User: This site on a fimbrial assembly protein from Arsenophonus is mostly helical, with greasy side chains interspersed with polar ones. How does an antibody Fv cover the former without leaving the latter buried and unpaired?

The target sequence is: MLVGLLIGCTSINKDVDIAIVTRTQLGIAYLSGGNYPAASYHFKKIMLAEPNNGIANLGMAVMMRQQKQPELALKYFKVAMRSSAINNTSMRYYYLDFLCSENIS

The starting heavy and light chains are: VH: EVQLQQSGAELVRPGASVKLSCTASGFTAIYDFFHWVKQRPEQGLEWIGRIYIRSGSIRYAPKFQDKATITADTSSNTAYLQLSSLTSEDTAVYYCTRFALGFLKRTFYWGQGTTLTVSS VL: DIQMTQTTSSLSASLGDRVTISCRASQDLKPLLNWYQQKPDGTVKLLIYYASKLESGVPSRFSGSGSGTDYSLTISNLEQEDIATYFCQQFLDLQWTFGGGTKVEIK

Expert: We can compare replacements, numbering each chain sequentially. All structures and binding outcomes here are computed, and none is measured.

User: The first trial combines heavy F33Y and light Y50T. Heavy Phe33 in CDR-H1 contacts target Ile18 and Val21, and light Tyr50 in CDR-L2 contacts target Ile28 and Ala29. Should I expect a boost in binding?

Expert: No, expect a steep decline. The variant has no reliable placement, so its contacts cannot be read. Adding a hydroxyl beside one nonpolar patch and removing a ring from another could both be costly.

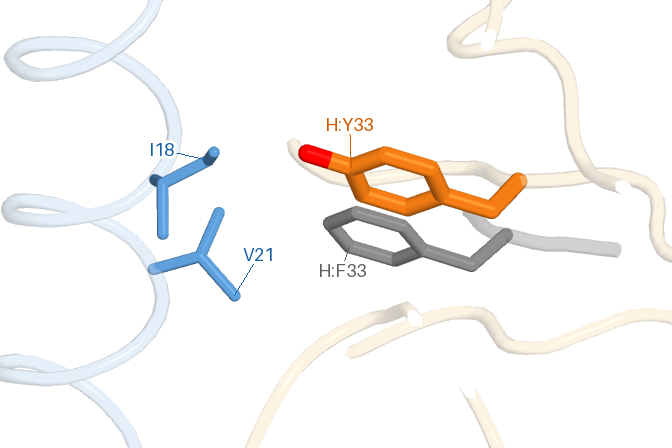
Heavy F33Y beside target Ile18 and Val21, with the old side chain gray, the new one orange and target residues blue. Throughout, dashed lines are the polar contacts of just the one model drawn; the text follows the consensus of the predictions, so the two can differ.

User: Heavy Phe103 in CDR-H3 meets target Leu31, Leu58, Gly59, Val62 and Met91, while light Asp93 in CDR-L3 has no lasting contact. Is predicted binding worse or better with heavy F103L and light D93F?

Expert: Neither; it is about unchanged. Leu103 keeps target Leu58, Gly59 and Val62 and reaches Ile28, while Phe93 meets target Thr22. Leucine seems an adequate nonpolar filler, though the two effects might offset each other.

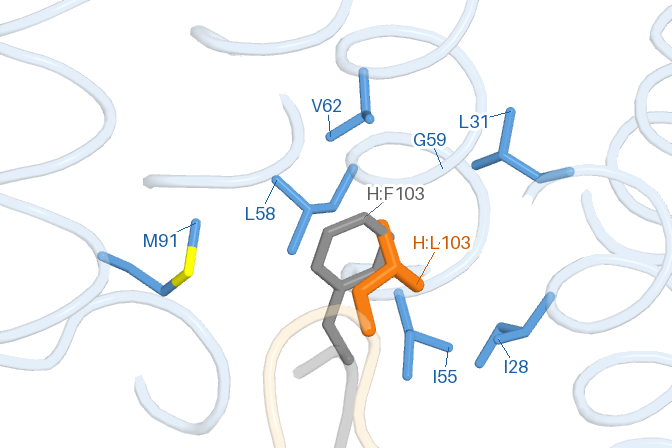
Heavy F103L among target Ile28, Leu31, Leu58, Val62 and Met91.

User: Next come heavy Y52P, F99W and L101F with light Y50N. Heavy Tyr52 touches target Asp17 and Ile18; heavy Phe99, target Gln25; heavy Leu101, target Thr24, Gln25 and Ile28; and light Tyr50, target Ile28 and Ala29. Is this variant predicted to bind more strongly?

Expert: No, it appears to bind far more weakly, with no dependable pose. Larger rings may crowd the target helix, and proline may distort CDR-H2, but the cause is unresolved.

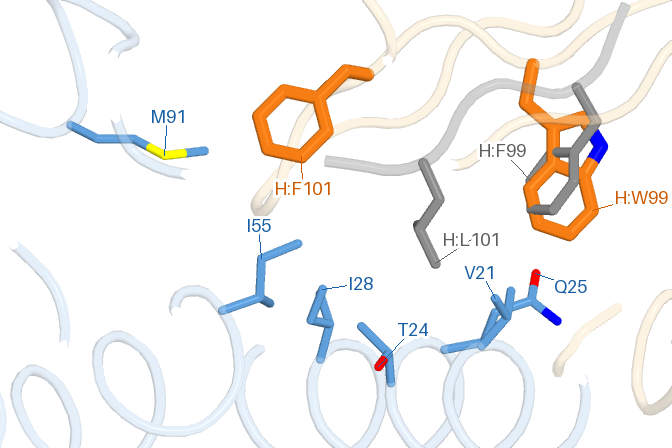
Heavy L101F and F99W, laid onto the earlier pose, near target Thr24, Gln25 and Ile28.

User: Heavy Ser55 in CDR-H2 grazes target Asp17, and light Lys53 in CDR-L2 grazes target Ser32. In the model, do heavy S55N and light K53Q tighten or loosen the complex?

Expert: Neither; the modelled complex is comparable. Asn55 rests against target Lys14 and Gln53 against target Ser32, but heavy Phe103 loses target Val62. These small polar contacts probably add little. The starting design stays.

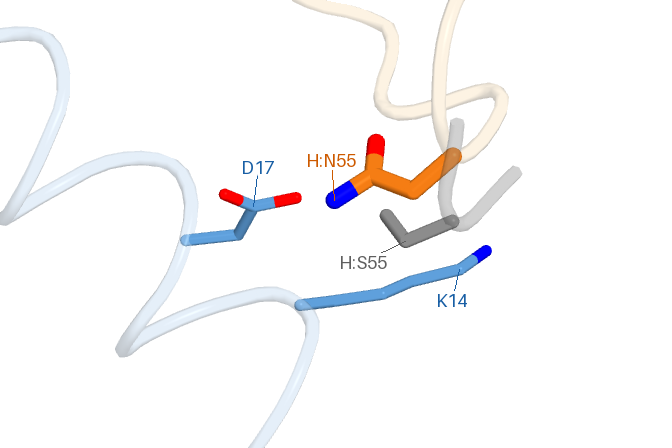
Heavy S55N near target Lys14 and Asp17.

User: Should I expect a boost from heavy S57D with light L29I, K53Q and D93F? Heavy Ser57 only brushes target Ile18, light Lys53 brushes target Ser32, and light Leu29 and Asp93 make no stable contact.

Expert: Yes, a boost is likely, and all four are carried forward. Asp57 hydrogen-bonds to the backbone of target Val16, although it lies near the similarly charged target Asp15. Phe93 covers target Ile18 and Thr22, Gln53 meets target Ser32, and Ile29 makes no steady contact. The hydrogen bond and added nonpolar cover may outweigh the repulsion.

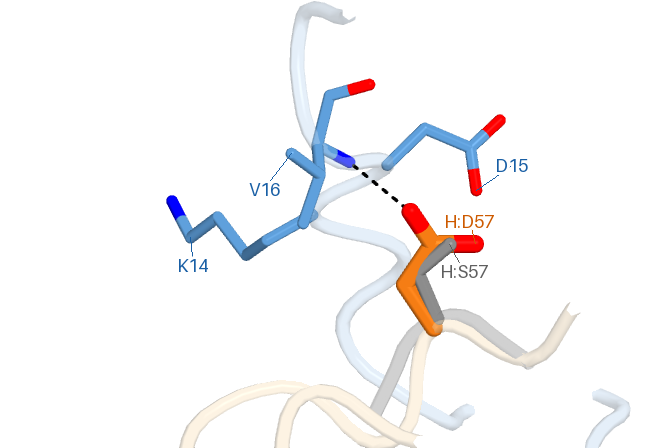
Heavy S57D near target Lys14, Asp15 and Val16, with the old binder laid onto the new pose.

User: Heavy Ser55 now hydrogen-bonds to the backbone of target Lys14, and heavy Phe99 lies against target Gln25. Is predicted binding worse or better with heavy S55N and F99Q?

Expert: Better, making this the best design so far. Asn55 rests on target Lys14, and Gln99 hydrogen-bonds to target Gln25. An amide offers that glutamine a polar partner, which a phenyl ring cannot. That is a plausible reason, though F99Q is not tested alone.

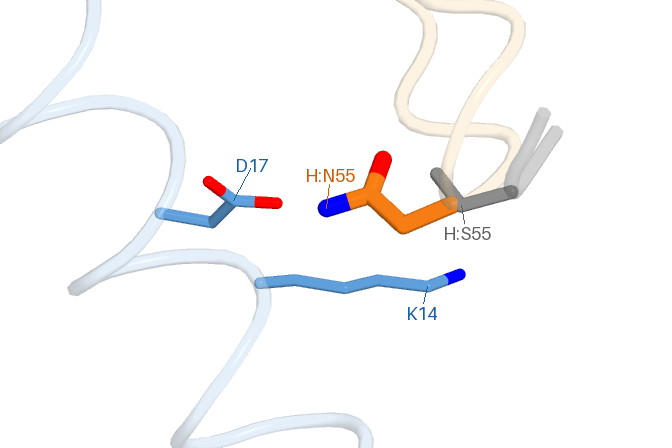
Heavy S55N near target Lys14 and Asp17, with the old binder laid onto the new pose.

User: Heavy Ala29 makes no steady contact, heavy Phe33 covers target Val21, and heavy Leu101 spans target Thr24, Gln25 and Ile28. Is the variant with heavy A29F, F33Y and L101S predicted to bind more strongly?

Expert: No, it appears much weaker. All three new side chains only skim the target, and target Gln25 loses its hydrogen bonds to heavy Gln99 and the light Phe91 backbone. Serine may be too small to support the packing around Gln25.

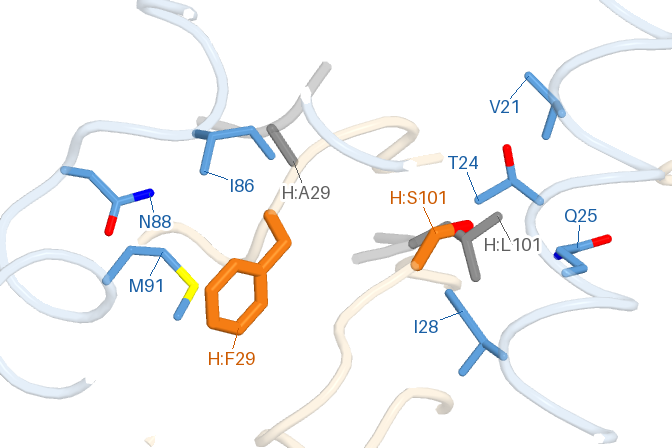
Heavy L101S and A29F, with target Thr24, Gln25, Ile28, Asn88 and Met91.

User: In CDR-H1, heavy Tyr31 contacts target Val21, Thr24 and Ile55, and heavy Phe33 shares Val21. Do heavy Y31F and F33L tighten or loosen the modelled complex?

Expert: They loosen it. Phe31 keeps the same partners, but Leu33 has no lasting contact, and heavy Ile30 loses target Ala85. Leucine's shorter reach is a likely cause, although the missing hydroxyl could also matter.

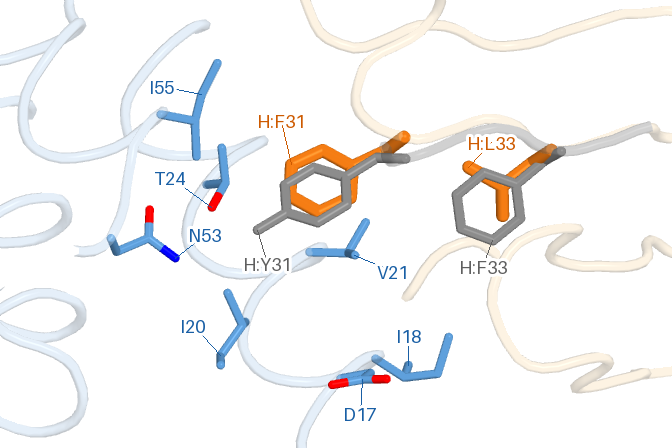
Heavy Y31F and F33L near target Val21, Thr24 and Ile55.

User: Heavy Arg54 currently has no steady partner, light Leu32 in CDR-L1 covers target Gln25 and Leu26, and light Phe93 touches target Thr22. Should I expect heavy R54Y with light L32G and F93V to boost binding?

Expert: No, expect a large decline. None of the new residues holds a contact. Light Leu92 picks up target Leu26, but that apparently cannot compensate for stripping nonpolar bulk from this helix face.

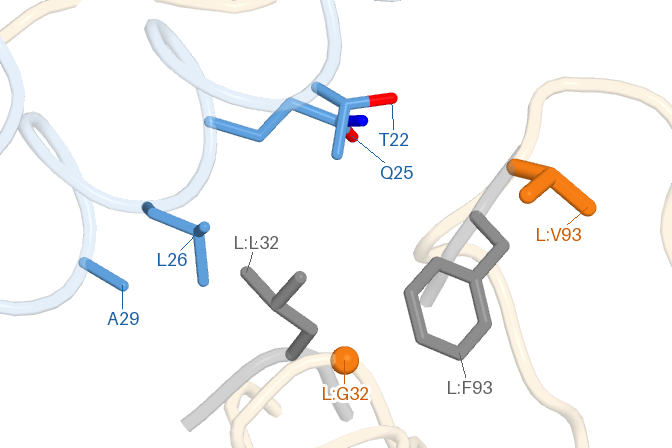
Light L32G and F93V beside target Thr22, Gln25 and Leu26.

User: In CDR-L1, light Lys30 lies on target Leu26 and light Pro31 on target Tyr30. Is predicted binding worse or better with light K30I and P31L?

Expert: Much worse. Ile30 touches both target residues and Leu31 keeps target Tyr30, yet the hydrogen bond from the light Phe91 backbone to target Gln25 disappears. Losing proline's rigidity may shift the light loops; the local contacts alone do not explain the drop.

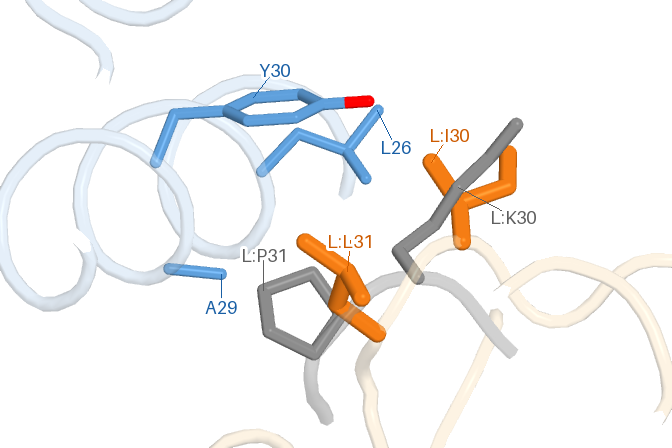
Light K30I and P31L near target Leu26, Ala29 and Tyr30.

User: Now take heavy F33L and N55R with light Y50N and L94Y. On the target, heavy Phe33 touches Val21, heavy Asn55 touches Lys14, light Tyr50 covers Ile28 and Ala29, and light Leu94 covers Ile18 and Val21. Is stronger binding predicted?

Expert: No, it appears far weaker. Arg55 forms a salt bridge with target Asp17, and Tyr94 hydrogen-bonds to the target Val21 backbone. However, Leu33 loses its contact, Asn50 loses target Ile28, and Tyr94 leaves target Ile18. The polar gains seem unable to repay the lost packing.

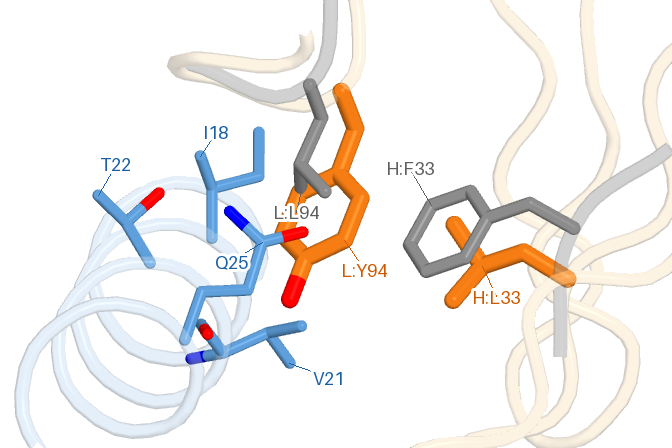
Light L94Y and heavy F33L near target Ile18, Val21 and Gln25.

User: Heavy Thr28 skims target Asn88, heavy Ala29 has no stable partner, and light Tyr50 covers target Ile28 and Ala29. Do heavy T28H and A29F with light Y50L tighten or loosen the modelled complex?

Expert: They loosen it greatly. The heavy replacements gain no contact, Leu50 keeps only target Ala29, and light Phe91 loses its backbone hydrogen bond to target Gln25. Leucine may lack the breadth to cover target Ile28 too.

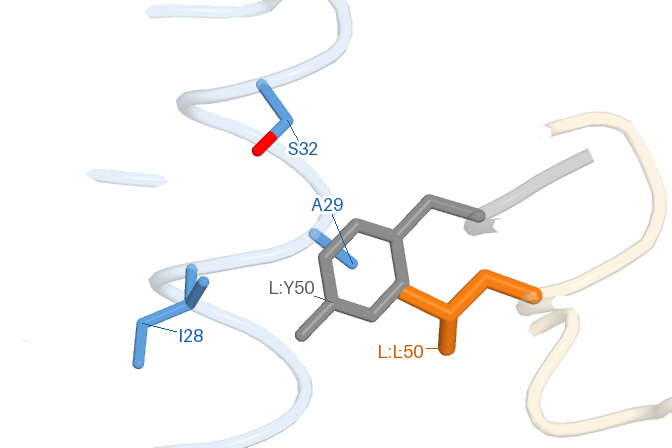
Light Y50L beside target Ile28, Ala29 and Ser32.

User: Should I expect a boost from heavy F33L and F103W with light Q53T and L94H? Heavy Phe103 sits among target Ile28, Leu31, Ile55, Leu58, Gly59 and Tyr94. Heavy Phe33 touches target Val21, light Gln53 target Ser32, and light Leu94 target Ile18 and Val21.

Expert: No, expect a sharp decline. Trp103 keeps the same neighbors and His94 adds hydrogen bonds to target Thr22, while Leu33 and Thr53 make only glancing contact. Thinner packing or a crowded tryptophan could be responsible.

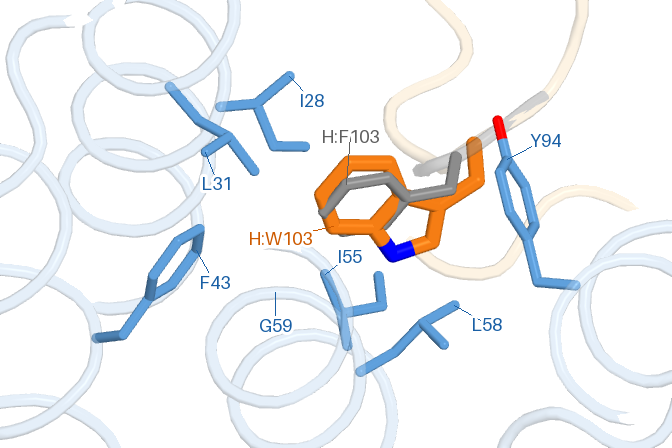
Heavy F103W among target Ile28, Leu31, Ile55, Leu58 and Tyr94.

User: In CDR-H3, heavy Leu101 spans target Thr24, Gln25 and Ile28, heavy Gly102 grazes target Ile28 and Ile55, and heavy Phe103 occupies that same pocket. Is predicted binding worse or better with heavy L101I, G102R and F103L?

Expert: Better, and all three join the best design so far. Ile101 keeps target Gln25, Arg102 only brushes target Ile28, and Leu103 fits against target Ile28, Leu31, Leu58 and Val62. The contacts do not explain the gain. Since F103L earlier appeared in a neutral pair, the loop's overall shape may be what matters.

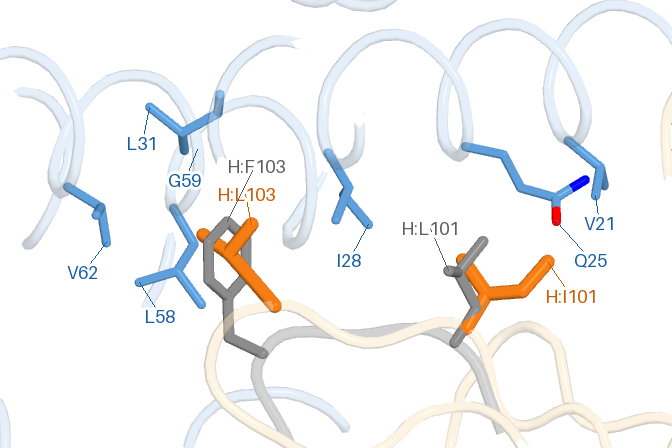
Heavy F103L and L101I near target Gln25, Ile28, Leu31, Leu58 and Val62.

User: Heavy Asn55 touches target Lys14, heavy Arg102 skims target Ile28, and light Gln53 meets target Ser32. Is the variant with heavy N55Y and R102F and light Q53L predicted to bind more strongly?

Expert: No, it appears weaker. The greasier side chains find no new partners, and heavy Asp57 comes close to target Asp15 again. That repulsion, or nonpolar surface left in water, may account for it.

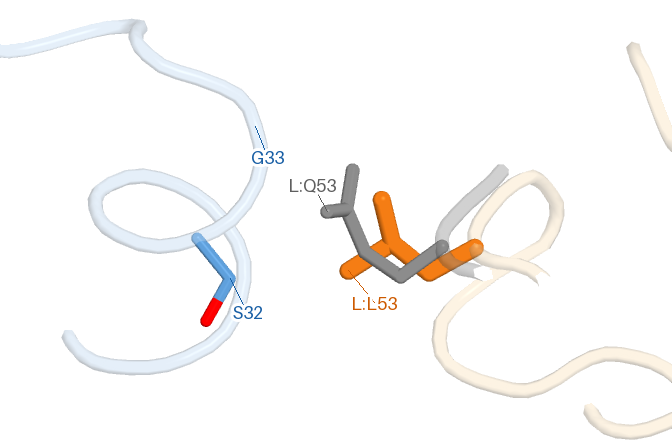
Light Q53L near target Ser32 and Gly33.

User: Heavy Phe33 covers target Val21; heavy Leu103, target Ile28, Leu31, Leu58 and Val62; light Lys30, target Leu26; and light Tyr50, target Ile28 and Ala29. Do heavy F33I and L103A with light K30Q and Y50F tighten or loosen the modelled complex?

Expert: They loosen it. Phe50 keeps its partners and Gln30 adds a hydrogen bond to target Tyr30, but Ile33 and Ala103 hardly reach the target. Heavy Lys105 also loses its hydrogen bond to target Ser90. Alanine probably leaves the pocket underfilled.

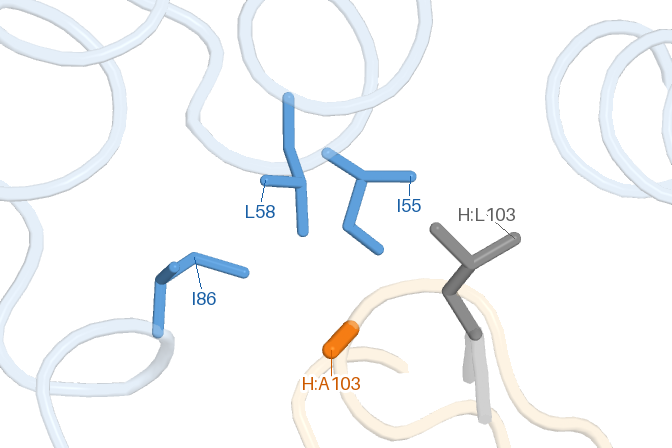
Heavy L103A near target Ile55, Leu58 and Ile86, with the old binder laid onto the new pose.

User: Which design is best overall?

Expert: The one carrying heavy S55N, S57D, F99Q, L101I, G102R and F103L with light L29I, K53Q and D93F. It is predicted to bind far better than the start, with a confidently modelled interface.

Its sequences are: VH: EVQLQQSGAELVRPGASVKLSCTASGFTAIYDFFHWVKQRPEQGLEWIGRIYIRNGDIRYAPKFQDKATITADTSSNTAYLQLSSLTSEDTAVYYCTRQAIRLLKRTFYWGQGTTLTVSS VL: DIQMTQTTSSLSASLGDRVTISCRASQDIKPLLNWYQQKPDGTVKLLIYYASQLESGVPSRFSGSGSGTDYSLTISNLEQEDIATYFCQQFLFLQWTFGGGTKVEIK

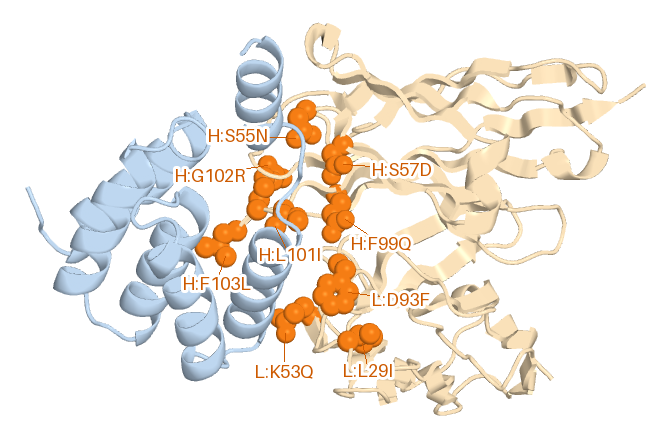
The whole final complex, with the target pale blue, the binder pale orange and side chains that differ from the start as orange spheres.

User: What does this target want from a binder?

Expert: The predictions favor nonpolar cover along the target helix from Ile18 to Ala29, supplied by rings at heavy 31, heavy 33 and light 50 and leucines at light 32 and 94. Target Gln25 suits an amide partner at heavy 99, with aliphatic support from heavy 101 and the ring of light Phe91. The pocket around target Leu31, Leu58 and Val62 takes leucine or phenylalanine at heavy 103, while heavy Leu104 covers target Met91 and Tyr94. Polar residues suit the rim at heavy 55, heavy 105 and light 53.

They disfavor shrinking those nonpolar side chains, making the rim greasier, or trading packing for extra polar bonds. Every variant replacing heavy Phe33 or light Tyr50 fares worse. Because replacements always come in groups, each preference remains an inference.